Biochemist: The target is L-2-amino-thiazoline-4-carboxylic acid hydrolase: MSEKMYTEKEYLEGIRGATGERAVWFYLLMKEAEKLGANPDDICKEAIYGFGKMRGQKYNVADTPGKMAEMLYNSKGQKVFEMELVENTDENGVLKFHHCPLDAAWKEYGLTKEERKEICRLACYGDYGRVDCAQGVKLDFAQKCAHDDEVCELVFTKK

The starting minibinder is: FLFFYDFDDEIDRLIDDAERMLREGKSKDEIIQYIKNKFDENSGDNPKLALSLAESIYDYIASQ

Modelled complex:
């Protein structure tokens, strides 16, 4: 039995596909929860932010914005999100994502721009949860693909 | 974004490698250089930060 090999293209398509399916499930579940009267921020502060905190425990070694940016850049997400490491200094970290498989899937599913902006805002609770594990680092988004910006721009600064 | 896909296995693997090296009796300098080299391979432009980060990761591992 021969060992199966994947090209980089096949690898990335698989990851982006699975990520996109999960993104569509997130949208659908949030829409149904809202129909039942739930507050979306209350849900995401517990579920999505909490998941981010759980996954981000290793980031406690990052005590500067640049270290946070460096760790995120040196991950399997680098090619999936087409990351660009723009700055990794003690005072500032900046990453640009030239592709977001979540937003790509939301577009393909047929969400309006307004819907993509809102669901992306809720998804970002997970990113805030991860970064809050770092020491004295806060995350802001200067640009987002879901806003039809050219990139997602993640800015890390001192709290 | 990053929440929706688990990208942590590269950093987790790095930590696991460094923990194994510590158990095998490798020196502090050997372990720090190993970790630093992993960051240098992919980012390239800030070797001082790569060293500082490698030292922080070593301190984390050694404190357990």
């Amino acid at each position: 039995m021969s060992e199966k090999m994947y090209t980089e293209k096949e690898y990335l398509e698989g990851i982006r596909g699975a990520t996109g399916e999960r993104a569509v499930w997130f949208y659908l579940l949030m829409k149904e929860a809202e129909k039942l009267g739930a507050n979306p921020d209350d849900i995401c502060k517990e579920a999505i932010y909490g998941f981010g905190k759980m996954r981000g425990q290793k980031y406690n070694v990052a005590d500067t914005p640049g270290k946070m940016a460096e760790m995120l850049y040196n991950s399997k997400g680098q090619k999936v999100f087409e990351m660009e490491l723009v700055e990794n200094t003690d005072e500032n970290g900046v990453l640009k994502f030239h592709h977001c498989p979540l937003d790509a899937a939301w577009k393909e599913y047929g969400l309006t721009k307004e819907e993509r902006k809102e669901i992306c805002r809720l998804a970002c609770y997970g990113d805030y949860g991860r970064v809050d594990c770092a020491q004295g680092v806060k995350l802001d988004f200067a640009q987002k693909c879901a806003h039809d910006d050219e990139v997602c721009e993640l800015v890390f600064t001192k709290k | 974004f990053l929440f929706f896909y688990d990208f942590d296995d590269e950093i987790d693997r790095l930590i696991d490698d460094a923990e194994r090296m510590l158990r095998e009796g490798k020196s502090k300098d050997e372990i720090i250089q190993y970790i630093k080299n992993k960051f240098d391979e992919n980012s390239g432009d800030n070797p001082k930060l790569a060293l500082s980060l490698a030292e922080s990761i070593y301190d984390y591992i050694a404190s357990q």

Structural biologist: Every structure here is predicted, and every binding outcome is computed from those models rather than measured.

Biochemist: Take F7W with I57L. The binder's loop residue F7 lies against target K76, G77 and F81, and I57 in helix 3 meets target V61. Is predicted binding stronger or weaker?

Structural biologist: Neither; about equal, so the start remains the parent. L57 still meets V61, while W7 finds no steady partner, suggesting that the old ring's contacts are dispensable.

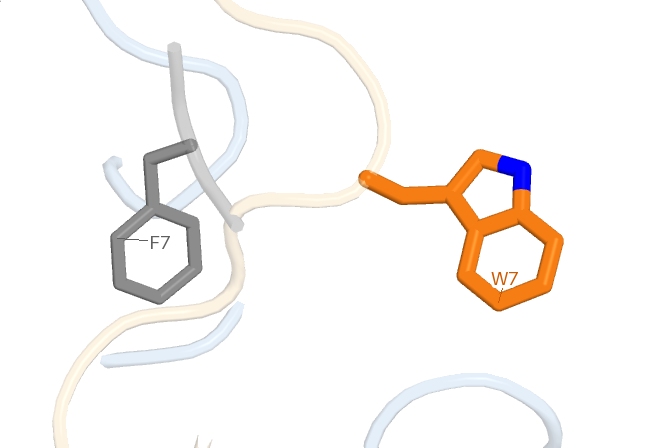
F7W, with the old binder overlaid on the new pose: old side chain gray, new orange, and no target residue (blue in other close-ups) near enough to draw. The close-ups each come from a single predicted structure, whose polar contacts are dashed; the text goes by what most predictions agree on, which may be fewer bonds.

Biochemist: In F4W with D12G, loop residue F4 touches target R22, A23, F26 and L102, and D12 in helix 1 salt-bridges target K58. Where is this mutant predicted to stand?

Structural biologist: Behind the parent, with no reliable pose. Glycine removes a charge and may loosen the helix, but tryptophan's bulk could also be responsible.

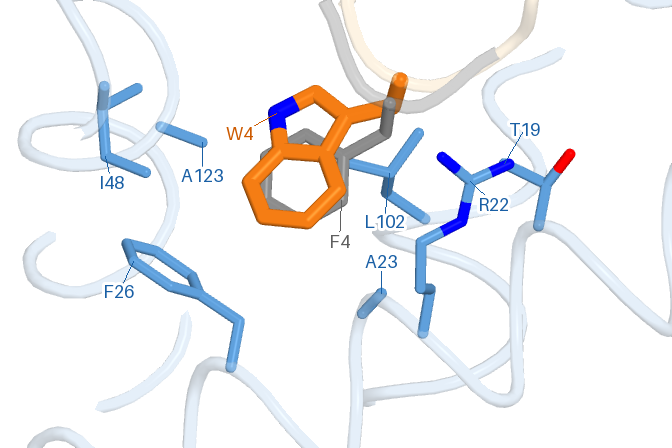
F4W beside target R22, A23, F26 and L102.

Biochemist: L53 in helix 3 rests against target K67, E70 and M71. Does L53F enhance predicted affinity?

Structural biologist: No, it is greatly diminished, and the binder's placement becomes uncertain. Perhaps a rigid ring cannot fit where leucine does.

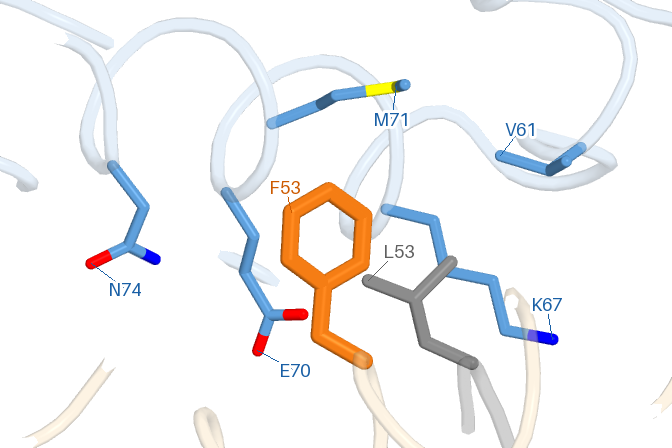
L53F among target V61, K67, E70 and M71.

Biochemist: The binder's terminal F1 contacts target F81, F97, D127 and L154. If I order F1Y, should I expect better or worse binding?

Structural biologist: About the same, so the parent stays. Y1 keeps a backbone hydrogen bond to D127 and finds new target neighbors, including C100, L102 and C124. Binder D8 loses its salt bridge to target K58, possibly offsetting any gain.

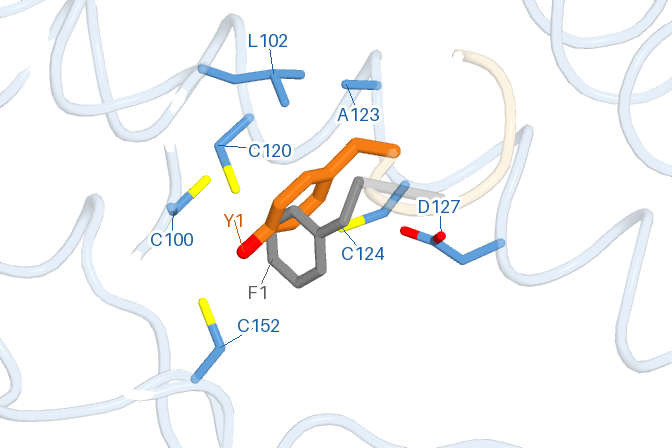
F1Y with target C100, L102, C124 and D127.

Biochemist: Consider L2F with F7N. In the loop, L2 touches target F97 and R130, and F7 touches target K76, G77 and F81. Stronger or weaker in the prediction?

Structural biologist: Stronger, and this becomes the parent. F2 retains a backbone hydrogen bond to target D127, and N7 grazes target R55. Binder D8 trades its salt bridge with target K58 for a backbone hydrogen bond to target K76. The loop may settle more favorably, though neither mutation can be credited alone.

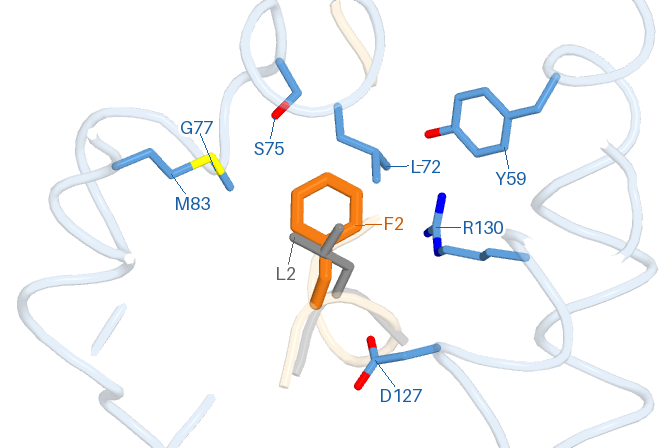
L2F near target L72, D127 and R130.

Biochemist: D12E with L53H changes the aspartate paired with target K58 and the leucine against target K67, E70 and M71. Where does its modelled binding fall?

Structural biologist: Far behind the parent, without a dependable pose. Since D12E preserves the charge and L53F also fared badly, I suspect the ring at 53.

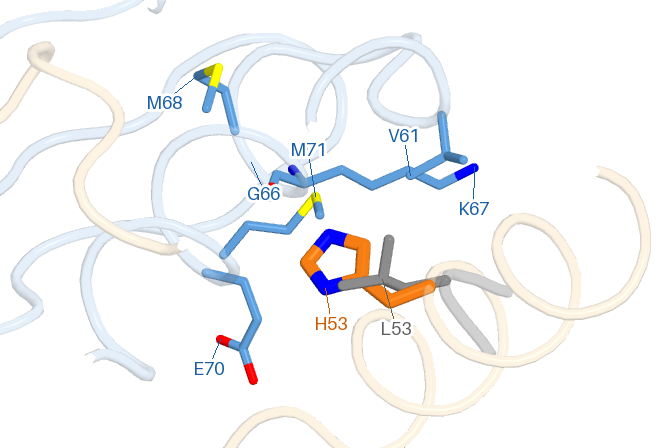
L53H overlaid on the earlier pose, with target K67, E70 and M71.

Biochemist: For I15D with S43T, binder I15 in helix 1 brushes target K58, while S43 in helix 2 hydrogen-bonds to target E70 and touches Y73. Is computed affinity enhanced?

Structural biologist: No, sharply diminished, and the docking is unresolved. Aspartate may put charge in a greasy spot, or branched threonine may strain the helix.

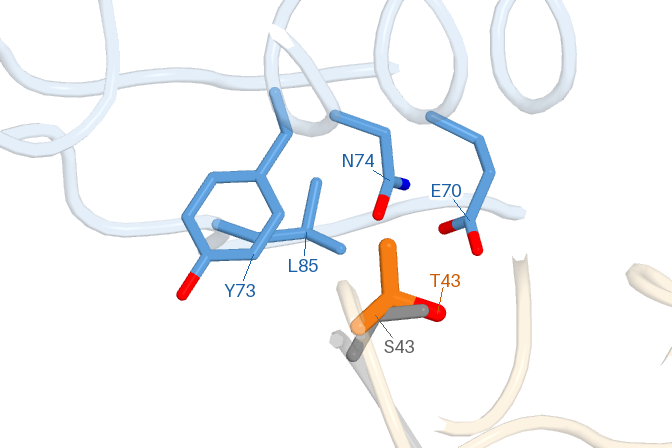
S43T overlaid on the earlier pose, with target E70, Y73 and N74.

Biochemist: Suppose I order E10D with L49Q. E10 in helix 1 meets target S75; L49 in helix 3 covers target G66, K67, E70 and N88. Better or worse?

Structural biologist: Much worse; predicted binding drops and no clear arrangement emerges. Glutamine may spoil a nonpolar fit, and aspartate suits helices less than glutamate does.

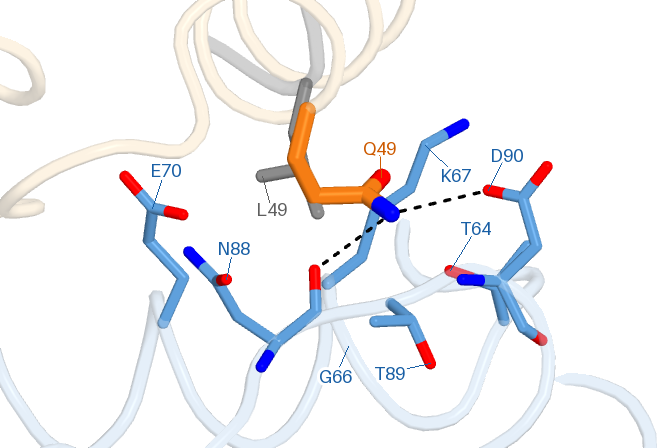
L49Q beside target G66, K67, E70 and N88.

Biochemist: What about F3Y with N42S? Loop residue F3 has no consistent partner, and N42 in helix 2 hydrogen-bonds to target N74. Is modelled binding stronger or weaker?

Structural biologist: About equal, so neither is kept. Y3 reaches target F81 and R130, and S42 bonds to target E70 and N74. Binder S43 loses its own bond to E70, so the changes may cancel.

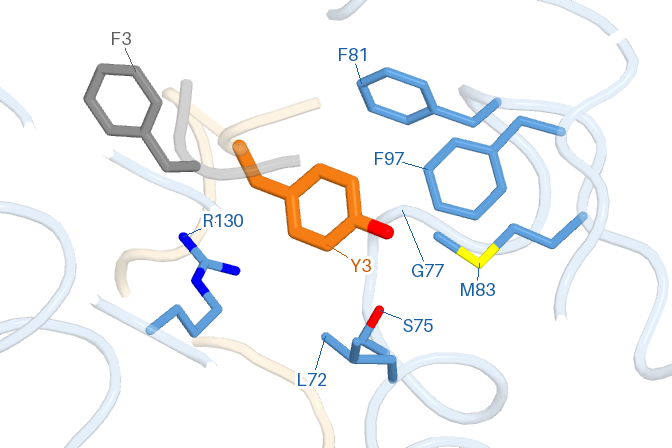
F3Y near target F81, F97 and R130.

Biochemist: E10D with F39N alters the glutamate against target S75 and a helix 2 ring against target E70 and N74. Where do the predictions place it?

Structural biologist: Far behind the parent, with no trustworthy pose. Losing the ring may remove useful packing, but both mutants containing E10D fare badly, so the cause is unresolved.

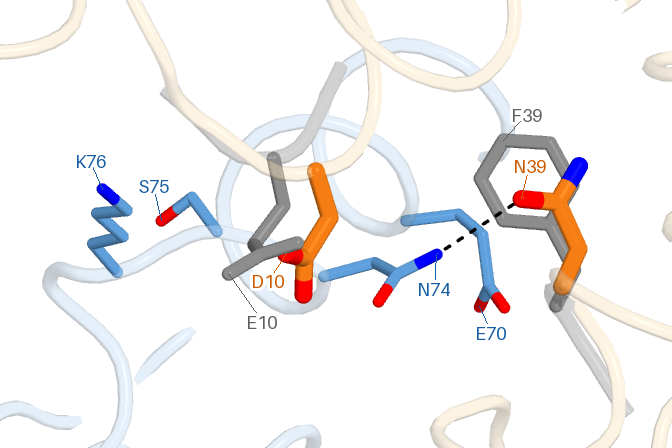
F39N and E10D with target E70, N74, S75 and K76.

Biochemist: I15F replaces the binder isoleucine that only skims target K58. Does it enhance predicted affinity?

Structural biologist: Yes, and it becomes the parent. F15 lies against target K58, V61 and M71, and binder D9 gains contacts with target S75 and K76. The larger nonpolar side chain probably fills space that isoleucine leaves open and aspartate would suit poorly.

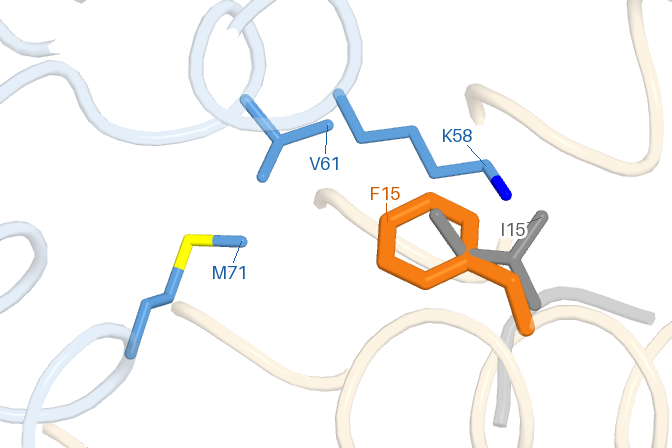
I15F with target K58, V61 and M71.

Biochemist: Binder E10 still leans on target S75. Would you expect E10Y to bind better or worse?

Structural biologist: Neither, and the parent stays. Y10 spreads across target N74, S75 and K76, but covering this polar stretch apparently adds little.

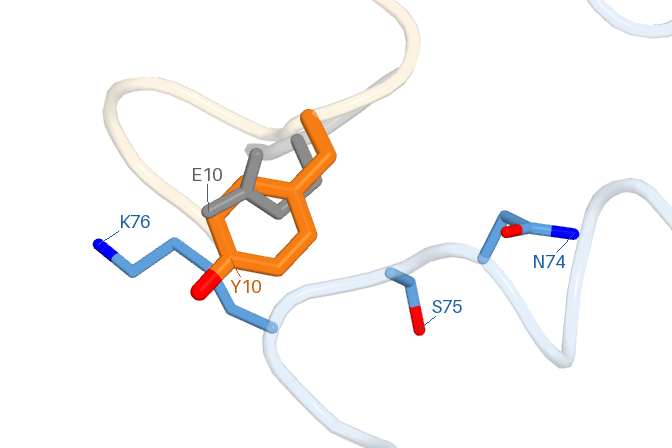
E10Y beside target N74, S75 and K76.

Biochemist: A50H and S56N both sit in helix 3. A50 has no stable target contact, and S56 just reaches target V61 and K67. Is the pair's computed binding stronger or weaker?

Structural biologist: Stronger, and both carry forward. H50 hydrogen-bonds to target E70, while N56 bonds to target D63 and the backbone of V61. The longer side chains seem to reach new polar partners, though their separate shares are unknown.

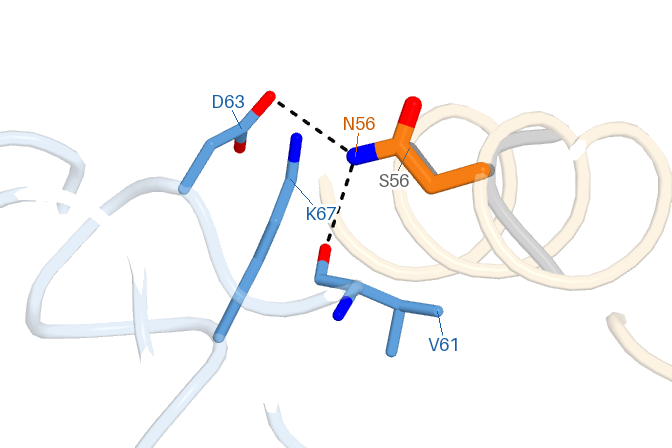
S56N with target V61, D63 and K67.

Biochemist: Binder F2 now rests on target L72 and R130. Where does F2T stand?

Structural biologist: Level with the parent in predicted binding, so F2 stays. T2 makes a backbone hydrogen bond to target D127, and binder F1 takes over contact with R130. The loop seems able to adjust without this ring.

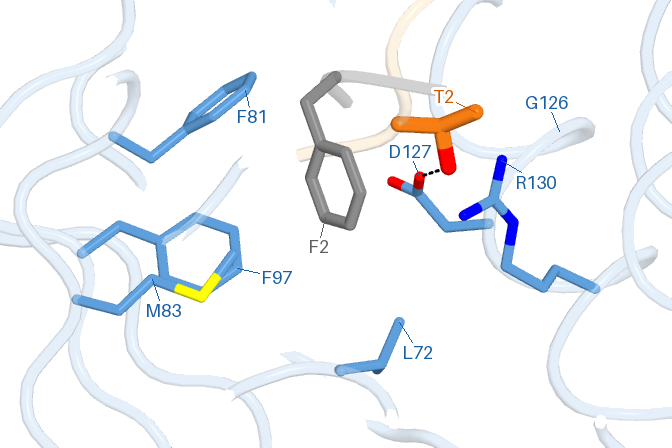
F2T near target L72, D127 and R130.

Biochemist: In F4Y with N56D, binder F4 only grazes target F51, while N56 bonds to target V61 and D63. Is modelled affinity enhanced?

Structural biologist: No, greatly diminished. Y4 settles against target K76, G77 and F81, and D56 salt-bridges target K67, but its negative charge sits near D63. That repulsion may hurt, as may the lost salt bridge between binder D6 and target K76.

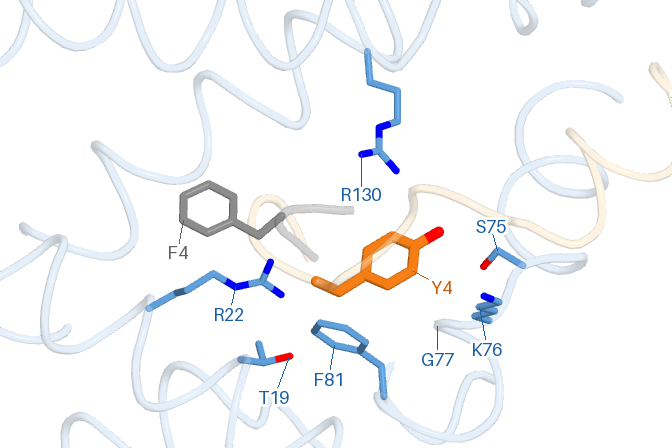
F4Y, with the old binder overlaid on the new pose, near target K76, G77 and F81.

Biochemist: Say I order N7E with S52W. Loop residue N7 hydrogen-bonds to target R55, and S52 in helix 3 to target K67. Better or worse?

Structural biologist: Predicted binding is far worse, and the pose is too uncertain to read. Tryptophan may crowd the helix's approach to K67, though the added charge at 7 could contribute.

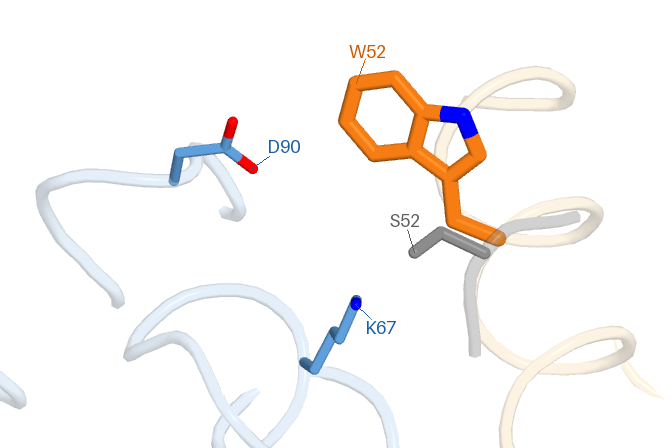
S52W with target K67 and D90.

Biochemist: Which design is best overall?

Structural biologist: The one carrying L2F, F7N, I15F, A50H and S56N, predicted to bind far better than the start: FFFFYDNDDEIDRLFDDAERMLREGKSKDEIIQYIKNKFDENSGDNPKLHLSLAENIYDYIASQ

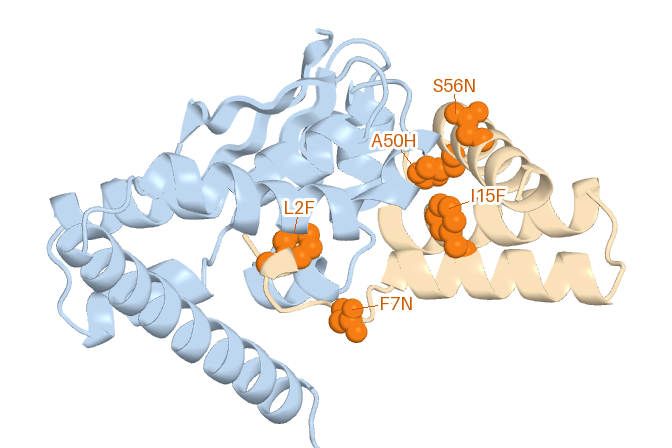
The final complex, with target pale blue, binder pale orange and side chains differing from the start as orange spheres.

Biochemist: So what does this target want from a binder?

Structural biologist: The predictions favor nonpolar packing around target V61, K67 and M71, with phenylalanine at binder position 15 and leucine at 53 best supported by single mutations. They also favor nearby hydrogen bonds: binder S43 and H50 to target E70, S52 to target K67, and N56 to target V61 and D63. Those choices, like keeping binder L49, F39 and D12, rest on paired mutations and are less certain.

The binder's opening loop tolerates several substitutions at positions 1, 2, 3 and 7, but extra contacts there need not help. The predictions argue against rings at 53 and, more tentatively, bulk at 52, polar replacements at 39 or 49, and aspartate at 10, 15 or 56.